User: Here is the target, a Bro-N domain-containing protein from Dysgonomonas alginatilytica: MESGKLYIKEQENGKTEVIFEPVNNTVWLTKSQIATLLGCYTTTITNHVRAIFKSGVLRENEVSYCYHYTNGNSVDMYNFEMIMALTFRVHSRNSEIFRSWLIKRICSKQSLVMKQLTDERKISLN

And here is the starting minibinder: MELSIEELIERVAEARREFKSYEERYDEAVESKEEGGDPEEVEEILEKMYEAQARYAKLLAEAFMRLFREEN

Backbone model:
């Protein structure tokens, strides 16, 4: 199963870029790769994965699979839905960059959506 | 069949509102606990807040991928 690519690249000018190259409408990352993506410890990811599955909102068989190496070792892989749920649980510089990038792309394609996903305040009198 | 992108975005907005509603209730429950309120109430609201957050994230991921496919 092809995994695609998802990571944050820091450019020389200090600006960041999110690299997202899905295969078959998703990416697949290990917990360690997700921890690197979101700028946190792998144990933090492990704890959040357990909590998300306990909630029942995401089903393990739908958002994960176990990859088996020929040497008998294995690793769990998680798809874009799980990565997205995790990014809202983790509070880091990287998670903020990723969430911002994601919202920007949605809003750039659907201008009417911006009112539904952002706060709007009007100052009627001064 | 699949929802239109507009219907999906409406579902995302509803999920966001639900999550924010529980987040507000969680903040209130935390303040009440510090003033001698029920600690089990805080835990119950936190669990519901996280469930709502996960639903919001799931729908947001679906909307993002639909729009990404249309762009590419």
């Amino acid at each position: 199963m092809e995994s695609g690519k998802l990571y944050i690249k820091e450019q020389e000018n200090g600006k960041t870029e999110v690299i997202f190259e899905p295969v078959n409408n998703t990416v697949w990352l290990t917990k360690s790769q997700i921890a690197t993506l979101l700028g946190c410890y792998t144990t933090t990811i492990t704890n959040h994965v357990r909590a998300i599955f306990k909630s029942g909102v995401l089903r393990e068989n739908e958002v994960s699979y176990c990859y088996h190496y020929t040497n008998g070792n294995s690793v769990d892989m998680y798809n874009f839905e799980m990565i997205m749920a995790l990014t809202f649980r983790v509070h880091s510089r990287n998670s903020e960059i990723f969430r911002s990038w994601l919202i920007k792309r949605i809003c750039s394609k659907q201008s009417l959506v911006m009112k539904q996903l952002t706060d709007e305040r009007k100052i009627s009198l001064n | 069949m699949e929802l239109s992108i507009e219907e999906l975005i409406e579902r995302v907005a509803e999920a966001r509102r639900e999550f924010k509603s529980y987040e507000e209730r969680y903040d209130e429950a935390v303040e009440s606990k510090e003033e001698g309120g029920d600690p089990e109430e805080v835990e119950e609201i936190l669990e519901k807040m996280y469930e709502a957050q996960a639903r919001y994230a799931k729908l947001l991921a679906e909307a993002f991928m639909r729009l990404f496919r249309e762009e590419n």

Where do they meet?

Expert: The binder's second helix lies across a largely hydrophobic target surface including Phe20, Phe80, Met84, Phe88, Leu102 and Ile106, bordered by charged residues. Its first helix touches the target near Val113. These structures and all the outcomes come from prediction, with no binding measured.

User: What happens with tyrosine 50 to aspartate, glutamate 51 to aspartate and leucine 67 to tyrosine in the binder?

Expert: The modelled interaction gets weaker. Asp50 gains salt bridges to target Arg89 and Arg121, but Tyr67 lacks leucine's contact with target Ile106, and binder Leu60 loses target Leu102 and Ile103. Lost packing may outweigh the new charge pairs.

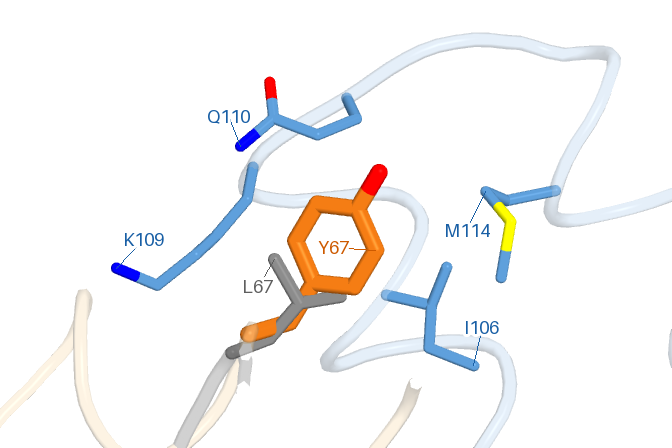
Leucine 67 to tyrosine near target Ile106, Lys109 and Gln110, with the old side chain gray, the new orange and target residues blue. Here and below, any dashes link polar atoms that lie close in one sampled model; the description keeps to bonds found in a majority of the models.

User: And tyrosine 50 to asparagine, leucine 60 to glutamate and glutamate 71 to arginine?

Expert: This mutant is computed to be strongly unfavorable. Position 60 trades packing on target Phe88, Leu102, Ile103 and Ile106 for a salt bridge with Arg121. Position 71 loses its salt bridge to target Arg105, forming hydrogen bonds instead. Charge at a greasy spot is a plausible cause, though not isolated.

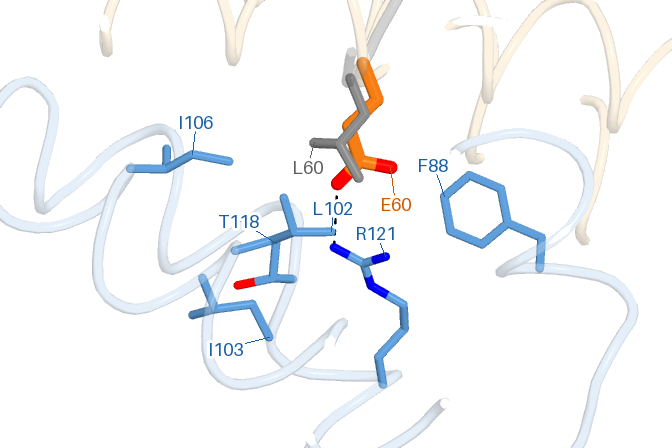
Leucine 60 to glutamate near target Phe88, Leu102, Ile106 and Arg121.

User: Lysine 58 to methionine?

Expert: The modelled interaction is about the same. Both side chains rest against target Leu58, so the charge seems dispensable. The starting design remains the current lead.

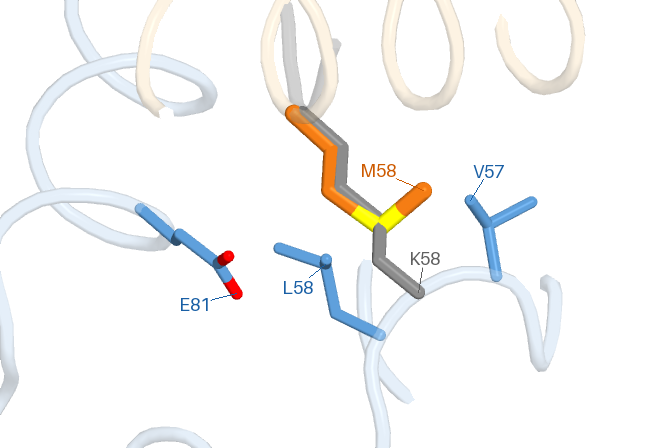
Lysine 58 to methionine near target Val57, Leu58 and Glu81.

User: What about glutamate 71 to leucine?

Expert: That swap is computed to be unfavorable. Leucine still touches target Lys109 but cannot form the salt bridge with Arg105, suggesting that this positive edge suits an acid.

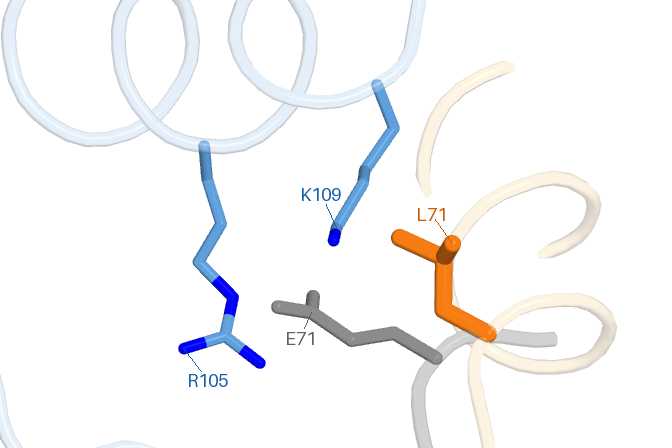
Glutamate 71 to leucine near target Arg105 and Lys109.

User: Phenylalanine 68 to leucine?

Expert: The modelled interaction weakens. Leucine keeps target Phe20 and Arg105 but misses Pro22, and binder Leu60 loses target Ile103 and Ile106. The smaller side chain may give up packing with nothing in return.

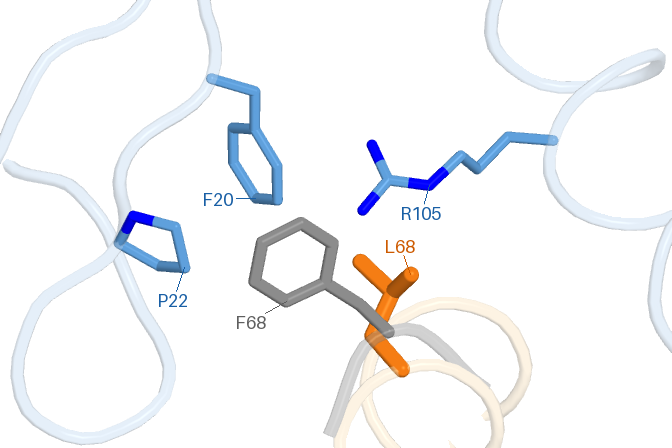
Phenylalanine 68 to leucine near target Phe20, Pro22 and Arg105.

User: How does alanine 13 to valine fare?

Expert: It is computed to be neutral and is not kept. The contact with target Gln116 disappears, as does binder Ile9's with target Val113, so these first-helix contacts probably contribute little.

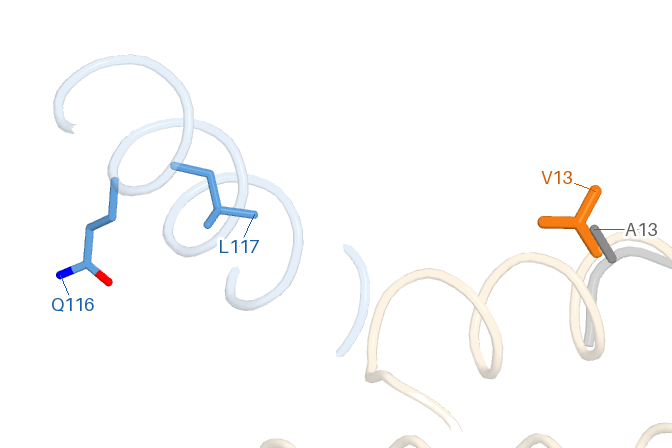
Alanine 13 to valine near target Gln116 and Leu117.

User: Leucine 60 to isoleucine?

Expert: The modelled interaction hardly changes, so leucine stays. Isoleucine misses target Ile103 but still covers Phe88, Leu102 and Ile106, as befits a similarly sized hydrophobic residue.

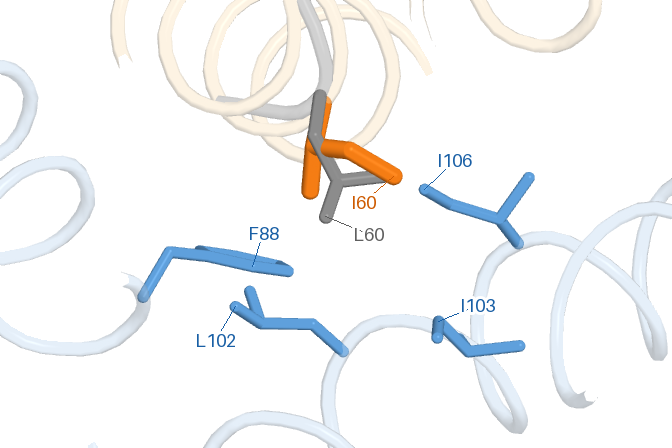
Leucine 60 to isoleucine near target Phe88, Leu102, Ile103 and Ile106.

User: What about isoleucine 9 to valine, alanine 13 to proline and leucine 60 to arginine?

Expert: The modelled interaction gets far weaker, and the binder cannot be placed reliably, so its contacts are unknown. Proline could disrupt the first helix, and arginine would bring charge to the hydrophobic patch. Either might be responsible.

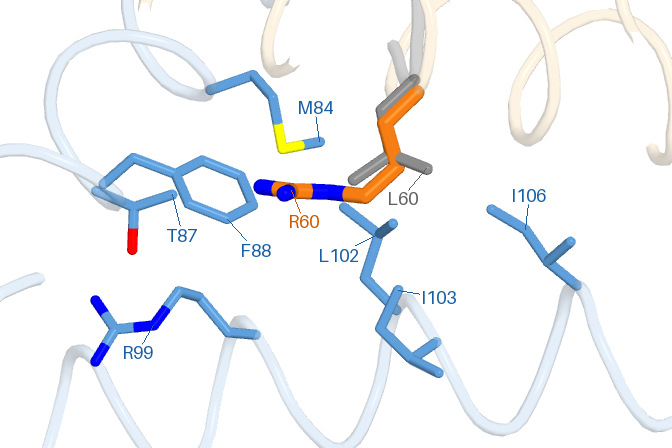
Leucine 60 to arginine, laid onto the earlier design's pose, near target Phe88, Leu102 and Ile106.

User: Methionine 65 to leucine?

Expert: The modelled interaction gets stronger, and this mutant becomes the current lead. Leucine keeps target Phe20 and Phe80 while dropping Pro22 and Asn25. Contacts alone don't explain the gain; perhaps the less flexible side chain settles more readily against those rings.

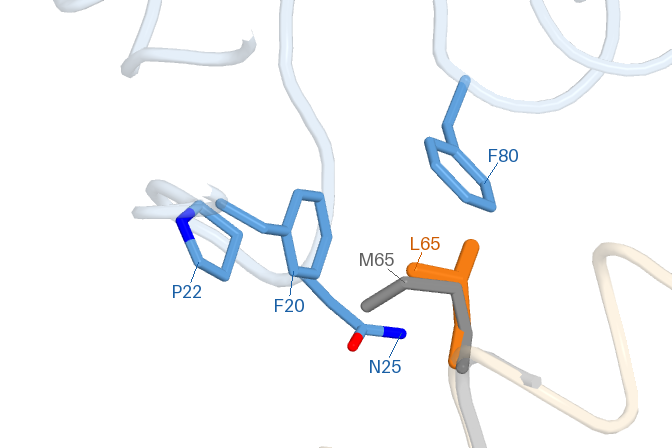
Methionine 65 to leucine near target Phe20, Pro22, Asn25 and Phe80.

User: And methionine 49 to leucine, glutamate 51 to aspartate and leucine 65 to isoleucine?

Expert: Together they are computed to be unfavorable. Positions 49 and 51 have little or no target contact, while Ile65 keeps target Phe20 and Phe80 and adds Asn25. That leaves the cause unclear, although isoleucine and aspartate generally suit helices less well than the residues they replace.

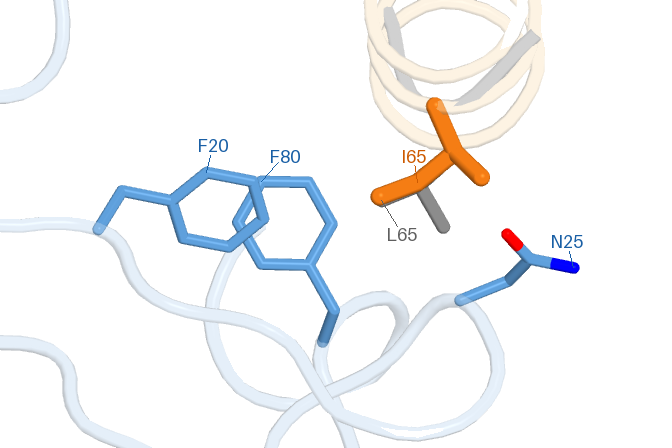
Leucine 65 to isoleucine near target Phe20, Asn25 and Phe80.

User: Alanine 57 to isoleucine?

Expert: The modelled interaction becomes much weaker. Alanine nestles against target Met84, Ala85 and Phe88, whereas isoleucine retains only Ala85. The binder shifts, and its Gln53 loses a hydrogen bond to the backbone of target Phe88. There is apparently no room for the extra bulk.

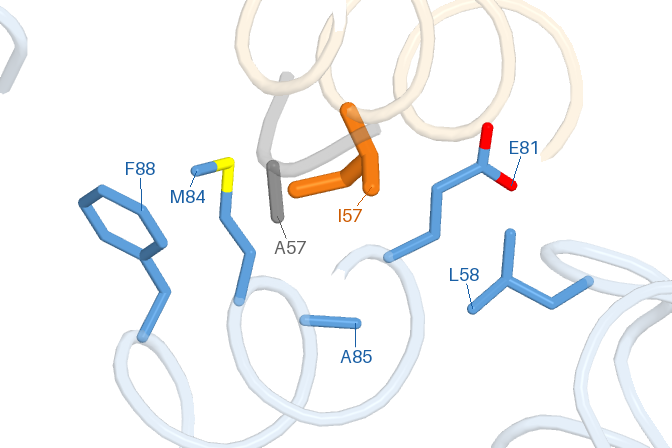
Alanine 57 to isoleucine near target Met84, Ala85 and Phe88.

User: What of isoleucine 9 to valine, methionine 49 to arginine and leucine 65 to methionine?

Expert: This combination is computed to be unfavorable. Val9 loses target Val113, Arg49 finds no lasting partner, and Met65 regains target Pro22 and Asn25. The result fits the earlier preference for leucine at 65, though the other swaps may contribute.

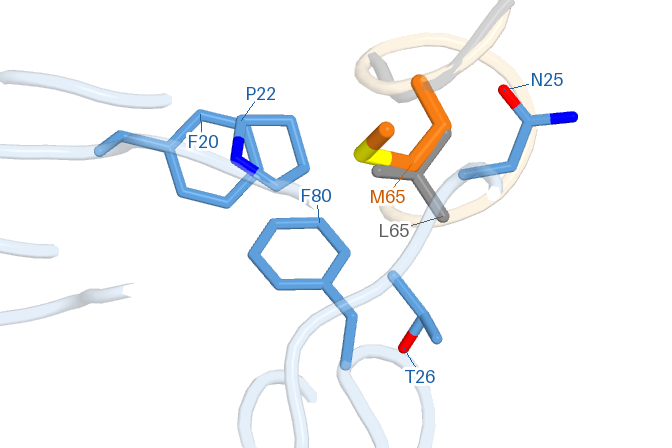
Leucine 65 to methionine near target Phe20, Pro22, Asn25 and Phe80.

User: Valine 12 to alanine, glutamate 62 to arginine and phenylalanine 68 to glutamate?

Expert: The mutant is computed to be favorable and takes over as the current lead. Arg62 forms a salt bridge with target Glu81, where glutamate had no stable contact. Glu68 exchanges the ring's packing for salt bridges with target Arg105 and Lys109. Ala12 loses only a faint touch on target Leu117. Matching charges probably helps, but no swap can be credited alone.

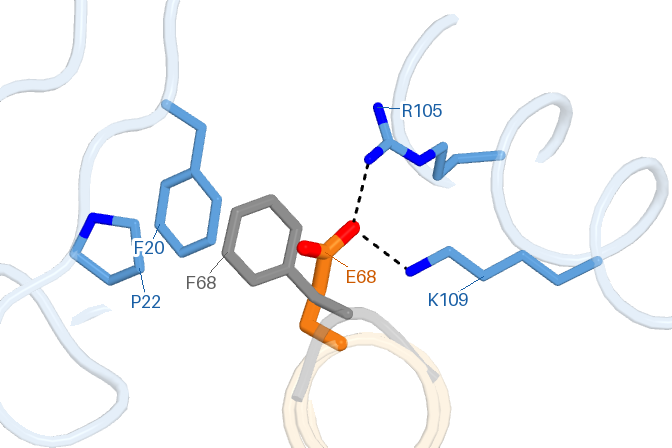
Phenylalanine 68 to glutamate near target Phe20, Pro22, Arg105 and Lys109.

User: Isoleucine 5 to glutamine?

Expert: The modelled interaction holds steady, and the swap is left out. Either residue only grazes target Gln110. Binder Glu68 loses its bridge to target Lys109 without evident cost.

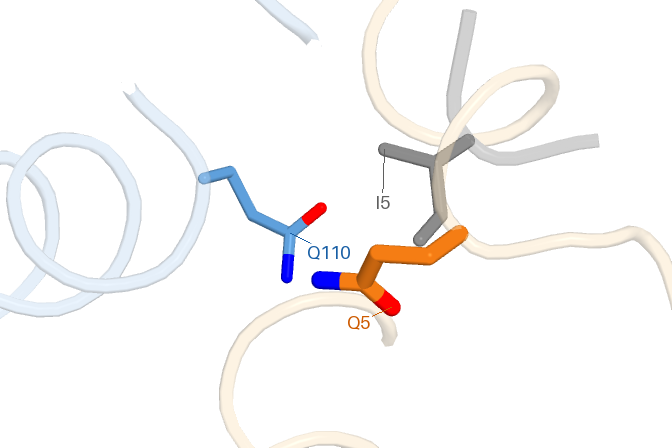
Isoleucine 5 to glutamine near target Gln110.

User: How about tyrosine 56 to leucine, phenylalanine 64 to tyrosine and leucine 67 to asparagine?

Expert: Here the modelled interaction gets weaker. Leu56 and Tyr64 keep their target partners, but Asn67 loses target Ile106. That lost packing, or tyrosine's hydroxyl in a largely nonpolar pocket, could be the reason.

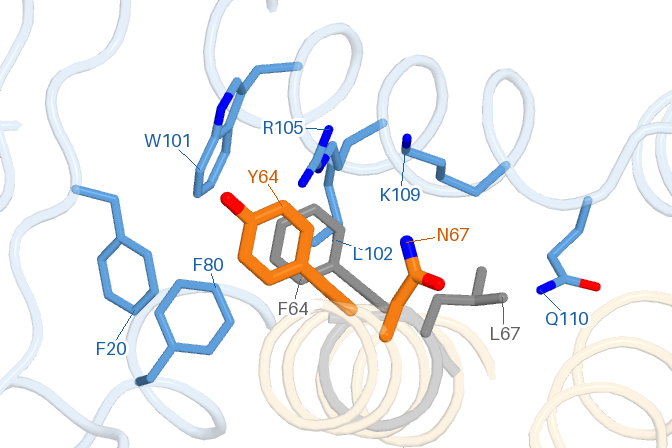
Phenylalanine 64 to tyrosine and leucine 67 to asparagine near target Phe20, Phe80, Trp101 and Lys109.

User: Glutamate 47 to serine?

Expert: It is computed to be neutral, and the current lead stands. Neither side chain makes lasting contact with the target.

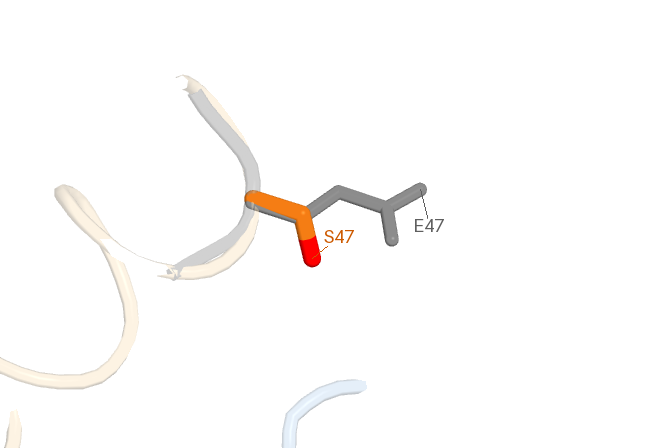
Glutamate 47 to serine, with the old binder laid onto the new pose and no target residue close enough to draw.

User: Which design comes out best overall?

Expert: The one carrying valine 12 to alanine, glutamate 62 to arginine, methionine 65 to leucine and phenylalanine 68 to glutamate. Its modelled interaction is stronger than the starting design's, with a confidently predicted interface: MELSIEELIERAAEARREFKSYEERYDEAVESKEEGGDPEEVEEILEKMYEAQARYAKLLARAFLRLEREEN

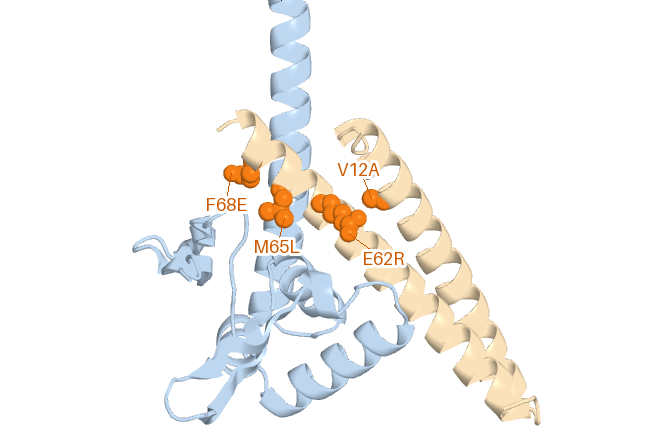
The whole final complex, target pale blue and binder pale orange, with side chains that differ from the start as orange spheres.

User: So what does this target want from a binder?

Expert: The predictions favor a helix with a closely fitted hydrophobic face. That means small Ala57 against target Ala85 and Phe88, leucine or isoleucine at 60 against target Leu102 and Ile106, and Leu65 against target Phe20 and Phe80. Binder Phe64, in the pocket by target Trp101, and Leu67, on target Ile106, look worth keeping, though they change only alongside other swaps.

Around that face, they favor complementary charges: Arg62 opposite target Glu81 and Glu68 opposite target Arg105 and Lys109, supported as a group, plus Glu71 on the same positive edge. Binder positions 5, 13, 47 and 58 tolerate the single swaps tried. The predictions argue against bulk at 57, leucine at 68 or 71 and, less certainly, charge at 60 or proline within the first helix.